Side-chain swaps in a nanobody against an RlpA-like barrel protein

The target is an RlpA-like double-psi beta-barrel domain-containing protein from the fungal group Dikarya, and the sequence shown may be just one domain of it. The site spans several strands, their neighboring loops and part of a helix.

Target sequence: MFRSTIISTVLATTYFGTAAAFIGDATLFRPAIGACGAVSVDSDSVVALSPSQYANGTHCLQHILVHANGRTVDAIVVDLCPDCGSGSIALSPSAFFKLAPIDTGTGIIHVTWEFE

The binder is a 126-residue nanobody with three variable loops, CDR1, CDR2 and CDR3.

Starting sequence: EVQLVESGGGLVQAGGSLRLFCAASGFTFSKFSMAWLRQAPGKRREWVADITSGGRTNYADSVKDRFTISRDNAKNTVSLQMNSLKPEDTAIYFCARLLFSSYNLPLVDEEDYDYWGQGTQVTVSS

Predicted starting complex, target first:
Amino acid sequence: MFRSTIISTVLATTYFGTAAAFIGDATLFRPAIGACGAVSVDSDSVVALSPSQYANGTHCLQHILVHANGRTVDAIVVDLCPDCGSGSIALSPSAFFKLAPIDTGTGIIHVTWEFE
Amino acid sequence: EVQLVESGGGLVQAGGSLRLFCAASGFTFSKFSMAWLRQAPGKRREWVADITSGGRTNYADSVKDRFTISRDNAKNTVSLQMNSLKPEDTAIYFCARLLFSSYNLPLVDEEDYDYWGQGTQVTVSS
Repeated sequence: MFRSTIISTVLATTYFGTAAAFIGDATLFRPAIGACGAVSVDSDSVVALSPSQYANGTHCLQHILVHANGRTVDAIVVDLCPDCGSGSIALSPSAFFKLAPIDTGTGIIHVTWEFE
Repeated sequence: EVQLVESGGGLVQAGGSLRLFCAASGFTFSKFSMAWLRQAPGKRREWVADITSGGRTNYADSVKDRFTISRDNAKNTVSLQMNSLKPEDTAIYFCARLLFSSYNLPLVDEEDYDYWGQGTQVTVSS
């Protein structure tokens, strides 16, 4: 029953229809009027994507999950980060400091993330 | 420890040129945006120019086409070339690191910068 089904179609979790995970750095940004057209503030959990993942706004207002330091945060795509390399993102203060408490003080963290 | 050290200030005749330098240490310089601000006697500190980690530049209207900001990530320096100097350019010039990679310009609030140099005096005589 589950053995053959799992082996042939479901055991490849890479085939589960999830978006590819991304790897990069996360920096801080101060949200305002973003490239997606919405207004955001520092307390909103929002993100700016690199040009390649921003993809001309095709992911605007979608959610991502960001992982770092054993923590996870949900953030909404609201902006373009023109200086971000592929896989790197900029996080609002709310999102950033949930992953890296204030006492780290560096302003850059290593992250993995995926679209929800 | 983050350190920013300005140099290159001095006295110059109106119409002259100066080049300011800011040596940065204690952080991954290439990942941060950097700025020059200035404070004239009796005035509030004002933003002059910034340069993003990717090398994009922005300028205050009062200095546009006369000043050029640049960075050298290999040497961890940011520079300000100041041409066609005017007496109103007289000020203490500060190098600063932006806390945010945000493009909310102008970035005039001191809370937008987390580290500052001590400043270098530029005096333009008429």

All structures and binding effects described here, however reasonable they look, are computed and not measured. Residues are numbered sequentially along each chain, without an antibody numbering scheme. Each variant is built on and compared with the baseline, meaning the best design so far.

1. What happens when F100D puts an acid in place of an aromatic ring in CDR3? Predicted binding is far weaker. F100 rests against the target's L28, F29, R30 and P93, whereas the aspartate variant cannot be placed reliably on the target. A short, charged side chain is probably a poor partner for this largely nonpolar patch. F100 stays.

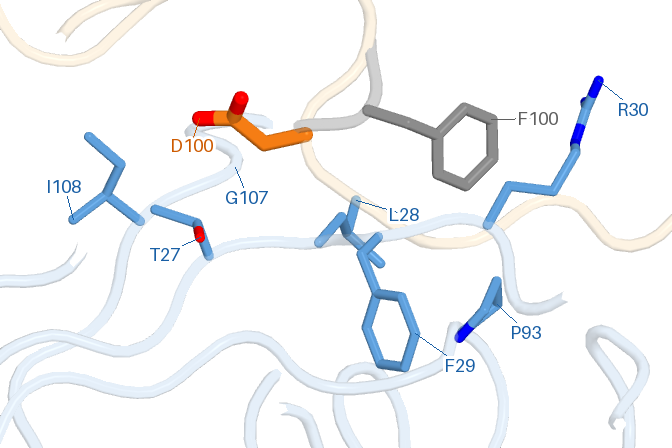
F100D is laid onto the earlier pose, with the old side chain gray, the new one orange and target residues, including L28, F29, R30 and P93, blue. The close-ups each come from a single predicted structure, whose polar contacts are dashed; a bond that most other predictions lack is treated as absent in the text.

2. How does K31G, which removes a CDR1 side chain, fare? The swap is computed to be unfavorable. K31 forms a salt bridge with the target's D25 and leans on its I108. Glycine offers neither a charge nor a carbon chain, which may explain why no dependable binding arrangement emerges. The lysine is kept.

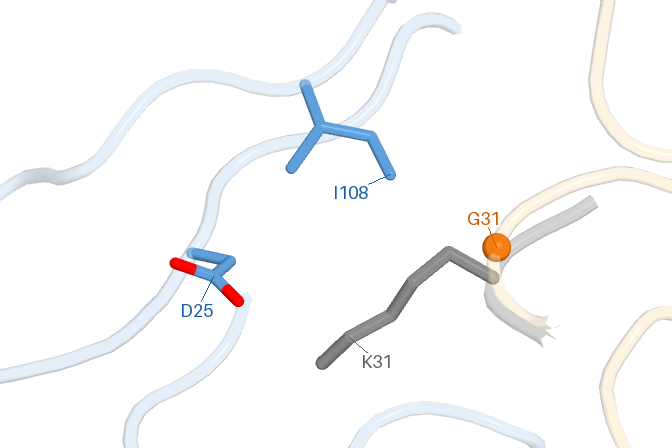
K31G is shown with target residues D25 and I108.

3. Does adding a methyl group in CDR3 with S102T matter? Predicted binding is essentially unchanged. Neither serine nor threonine keeps a consistent contact with the target, so the methyl seems to have little to act on. The baseline retains S102.

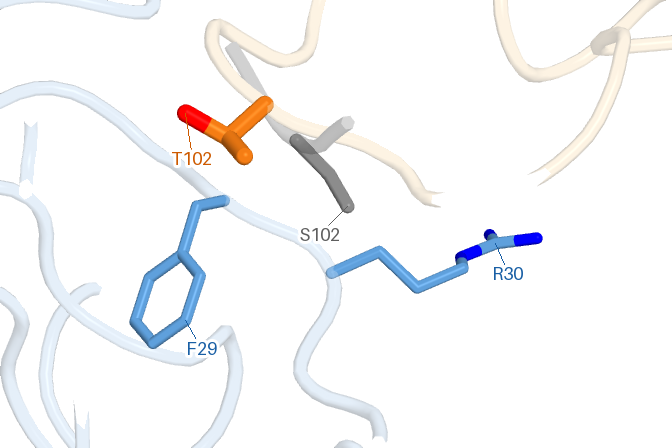
S102T is shown with target residues F29 and R30.

4. What comes of making T52S and S53N together in CDR2? Predicted binding is stronger, and both swaps enter the baseline. Position 52 hydrogen-bonds to the target's D83 before and after, while position 53 only grazes it. Elsewhere, binder S101 loses a hydrogen bond to the backbone of target L28. These contacts do not explain the gain, and this variant alone cannot assign it to either swap.

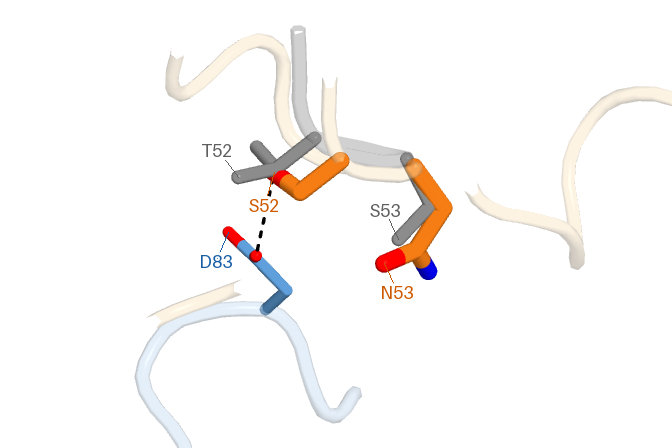
T52S and S53N are shown with target residue D83.

5. What does a larger, aromatic side chain do in CDR3 with L99Y? It is computed to be favorable, and Y99 is carried forward. Leucine touches only the target's L28, while tyrosine also reaches F97, T106 and G107. Binder Y103 gains contact with target A48, although binder K31 leaves target I108. The ring probably helps by covering surface beyond leucine's reach.

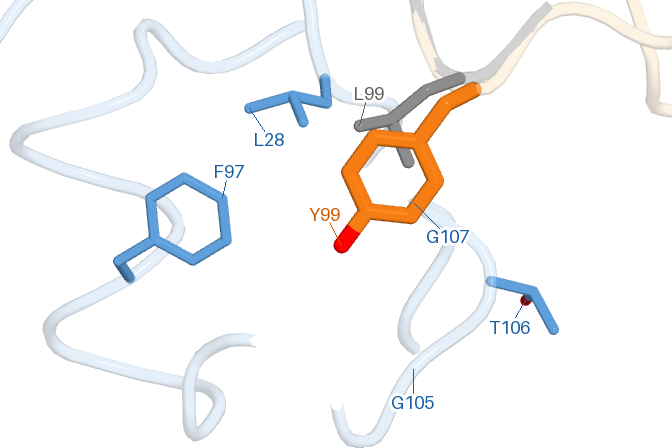
L99Y is shown with target residues L28, F97, G105, T106 and G107.

6. What if K31D reverses a charge in CDR1? Predicted binding becomes much weaker. The salt bridge to target D25 disappears, and the aspartate instead lies against target G107 and I108, hydrogen-bonding to the G107 backbone. Nearby CDR1 residues meet target G105, while binder Y99 loses target T106 and G107. Repulsion from D25 plausibly displaces the loop, and the new contacts apparently fail to compensate. K31 remains.

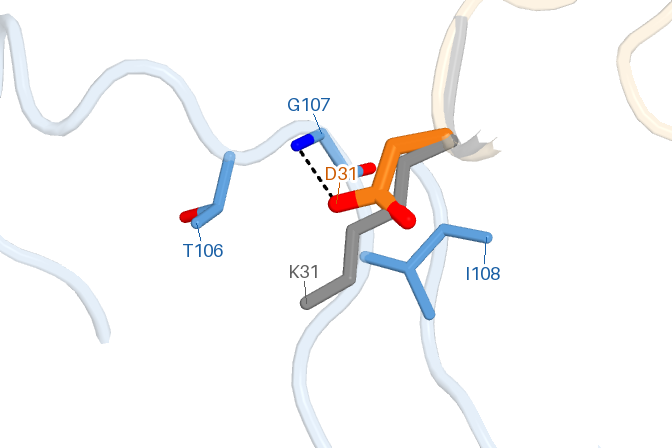
K31D is shown with target residues T106, G107 and I108, with the old binder laid onto the new pose.

7. How does CDR3 respond to the longer, nonpolar side chain of S101M? The swap is computed to be strongly unfavorable. Methionine keeps serine's backbone hydrogen bond with target L28, adds backbone bonding to R30 and touches F29. Other contacts appear too, but binder Y103 loses target A48 and its hydrogen bond to target D79, and binder Y99 loses target T106. The added bulk may unseat these neighbors, and S101 is retained.

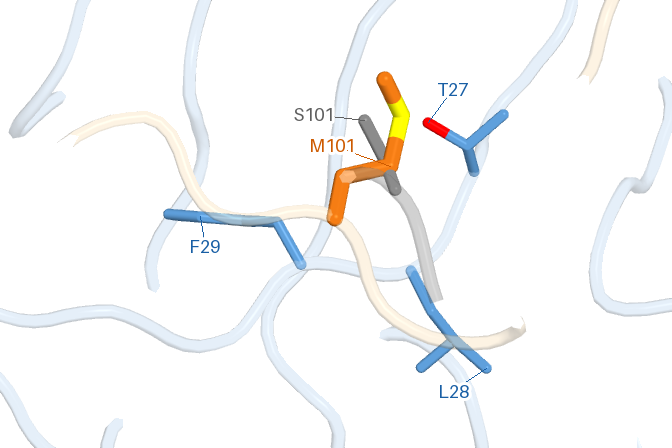
S101M is shown with target residues T27, L28 and F29.

8. What follows when N53S restores the starting serine in CDR2? Predicted binding is stronger, making this the baseline. Either residue merely brushes target D83, but the backbone of binder G54 now hydrogen-bonds to that aspartate, while binder R56 stops resting against it. Serine may let the loop sit better. The result also suggests that T52S supplied the gain in variant 4.

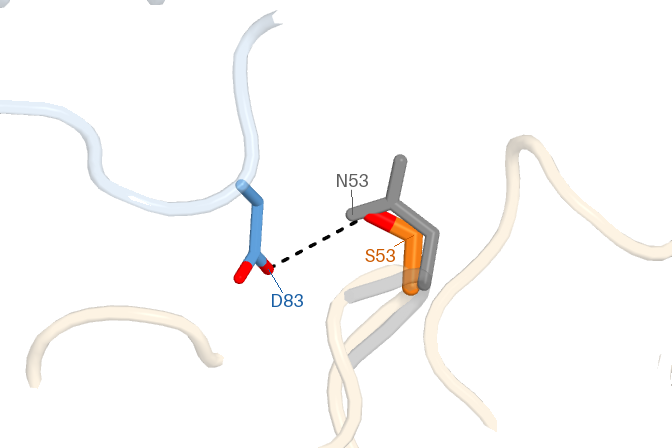
N53S is shown with target residue D83.

9. And if Y99L restores the starting leucine in CDR3? Predicted binding is weaker. Leucine holds on to target L28 but gives up F97, G105, T106 and G107. Binder R56 gains a salt bridge to target D83 and binder F100 meets target P93, yet these seem not to replace the ring's broad coverage. Y99 stays.

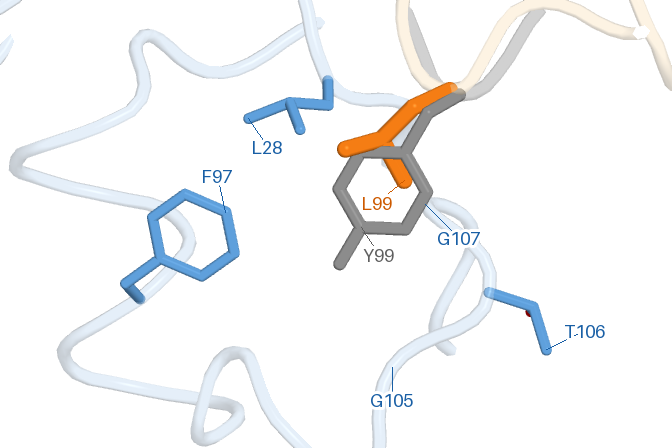
Y99L is shown with target residues L28, F97, G105, T106 and G107.

10. What is the effect of pairing S52H in CDR2 with Y99T in CDR3? The pair is computed to be highly unfavorable and is dropped. In the baseline, S52 hydrogen-bonds to target D83 and Y99 spans the patch around target L28 and F97, but this variant yields no trustworthy model of the complex. Histidine may crowd D83 and threonine may be too short, though their effects cannot be separated.

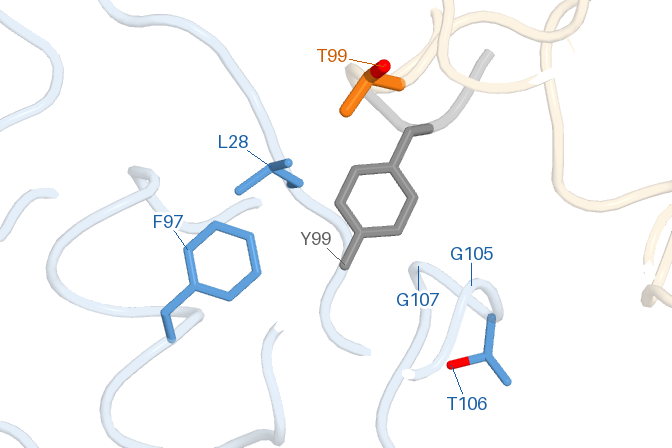
Y99T is shown with target residues L28, F97, G105, T106 and G107.

11. Does lengthening a CDR3 acid with D109E make a difference? Predicted binding is weaker, so D109 is kept. Neither residue has a lasting contact with the target, which leaves the loss unexplained. An effect on the loop's own shape is one possibility.

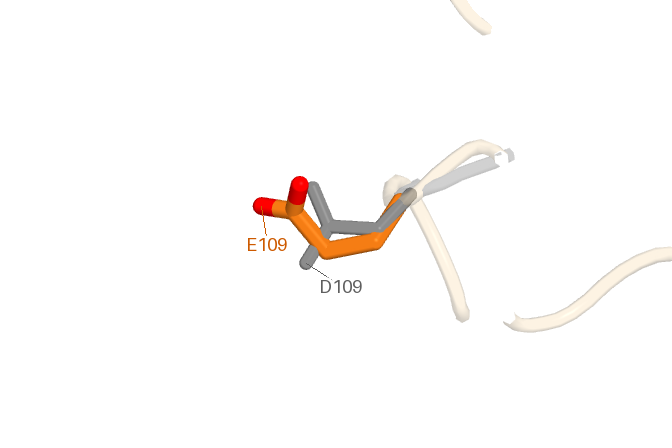
D109E is shown, with no target residue close enough to draw.

12. What about L107F, which trades one nonpolar CDR3 side chain for another? It makes predicted binding far weaker. Leucine skims target R30, while phenylalanine finds no stable partner on the target. Despite some gains elsewhere, binder Y99 loses target T106 and G107, and binder Y103 loses target F29. The larger ring may rearrange CDR3 at the tyrosines' expense. L107 remains.

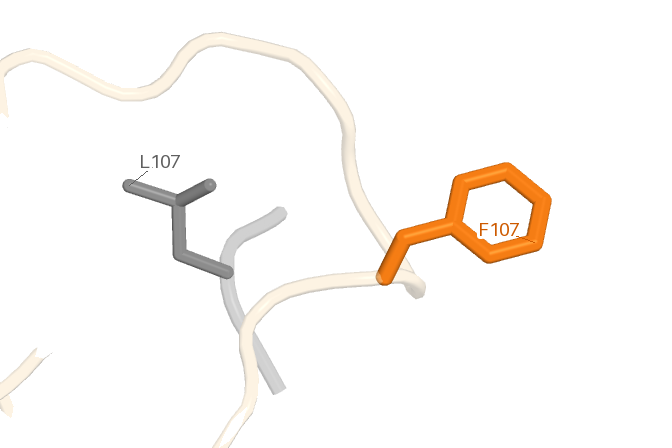
L107F is shown with the old binder laid onto the new pose and no target residue near enough to draw.

13. What does trimming a side chain near the start of CDR3 with L98A do? The swap is computed to be favorable and joins the baseline. Neither leucine nor alanine steadily touches the target, so the contacts offer no explanation. The smaller residue might help neighboring binder residues Y99 and F100 settle into place.

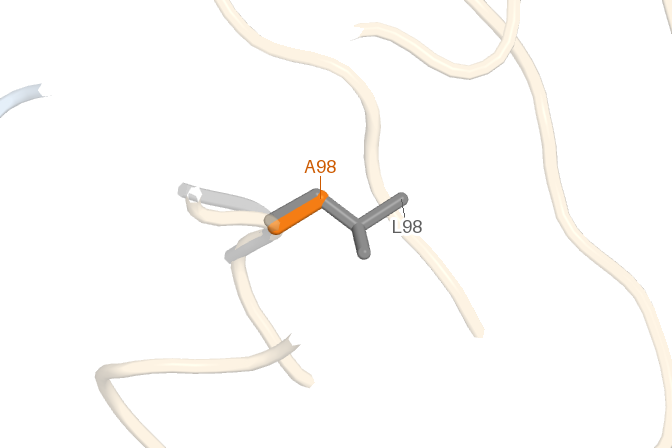
L98A is shown, with no target residue within drawing range.

14. How does a smaller ring in CDR3 fare with Y103H? Predicted binding is weaker. Tyrosine lies against the target's F29, D79, C81, P82 and D83 and hydrogen-bonds to D79. Histidine keeps F29, C81 and P82 but loses both aspartates, probably because it lacks tyrosine's length and hydroxyl. A new contact between binder N104 and target F29 does not appear to make up for this, and Y103 stays.

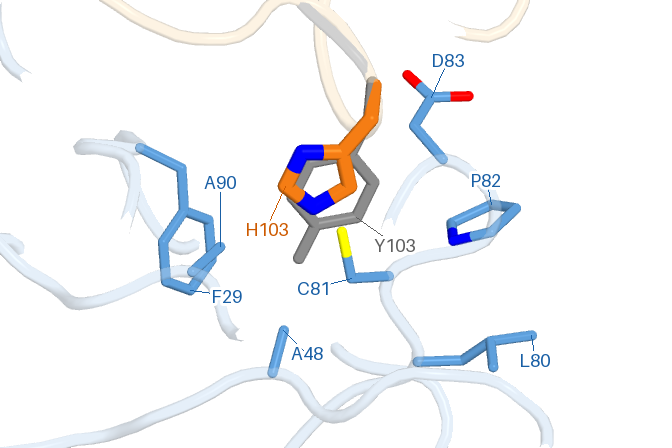
Y103H is shown with target residues including F29, C81, P82 and D83.

15. What if S53K adds a positive charge to CDR2? Predicted binding is about the same, and S53 is kept. Lysine makes fuller contact with target D83 than serine does, but forms no salt bridge, and binder Y103 loses its contact with that aspartate. The gain and loss may cancel.

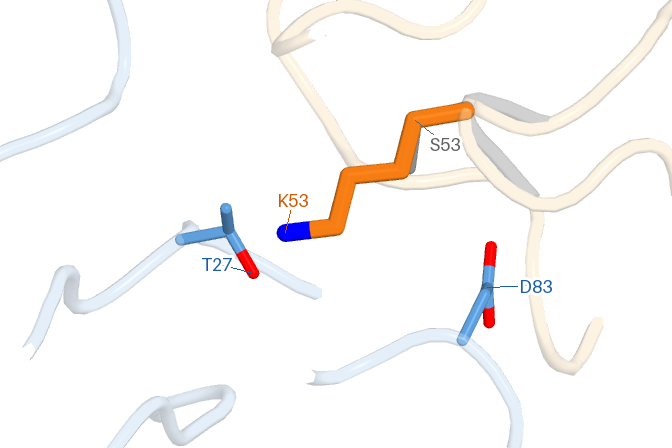
S53K is shown with target residues T27 and D83.

16. What results from R97S, which shortens and neutralizes a side chain at the base of CDR3? It is computed to be very unfavorable. Arginine only just reaches target G105 and T106, and serine makes no persistent contact. Binder Y99 also loses target F97, although binder F100 gains target P93. R97 may therefore matter mainly as a support for the loop, and it is retained.

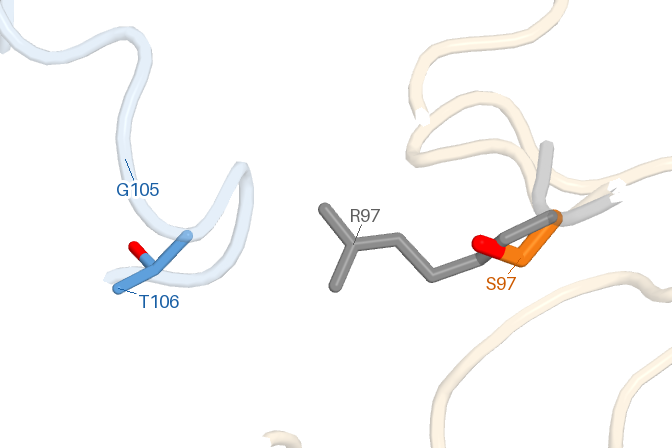
R97S is shown with target residues G105 and T106.

The best design overall is variant 13, which differs from the start by T52S, L98A and L99Y. Its predicted binding is far stronger than the starting design's, and its interface is modelled with confidence.

Final sequence: EVQLVESGGGLVQAGGSLRLFCAASGFTFSKFSMAWLRQAPGKRREWVADISSGGRTNYADSVKDRFTISRDNAKNTVSLQMNSLKPEDTAIYFCARAYFSSYNLPLVDEEDYDYWGQGTQVTVSS

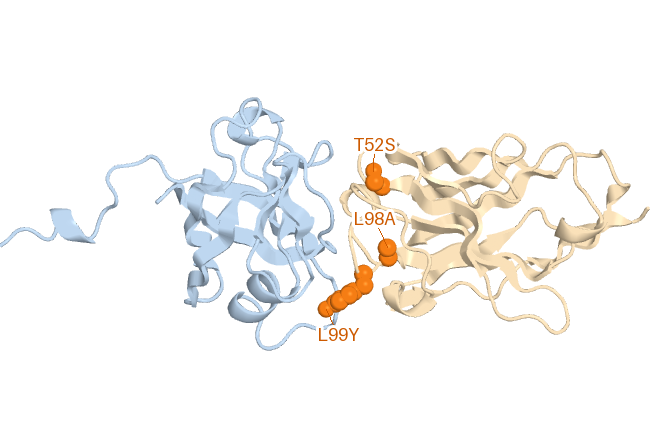
The whole final complex is shown with the target pale blue, the binder pale orange and the side chains that differ from the start as orange spheres.

What, then, does this target want from a binder? The predictions favor an aromatic CDR3: tyrosine at 99 to cover target L28, F97 and G105 through G107, phenylalanine at 100 against target L28 through R30, and tyrosine at 103 to lie on target F29 and P82 and hydrogen-bond to D79. Beside these rings, a small serine at binder position 101 pairs with the backbone of target L28, while binder N104 and D112 engage target R30 through its backbone and its charge, respectively.

For the target's other acidic residues, the predictions favor lysine at binder position 31 opposite D25, and serine at 52 with the G54 backbone as the binder's hydrogen-bond partners for D83. Away from close contact, they favor R97, A98, L107 and D109 in the binder. They argue against aspartate at binder positions 31 or 100, removing the side chain at 31, smaller residues at 97, 99 or 103, and extra bulk at 101 or 107.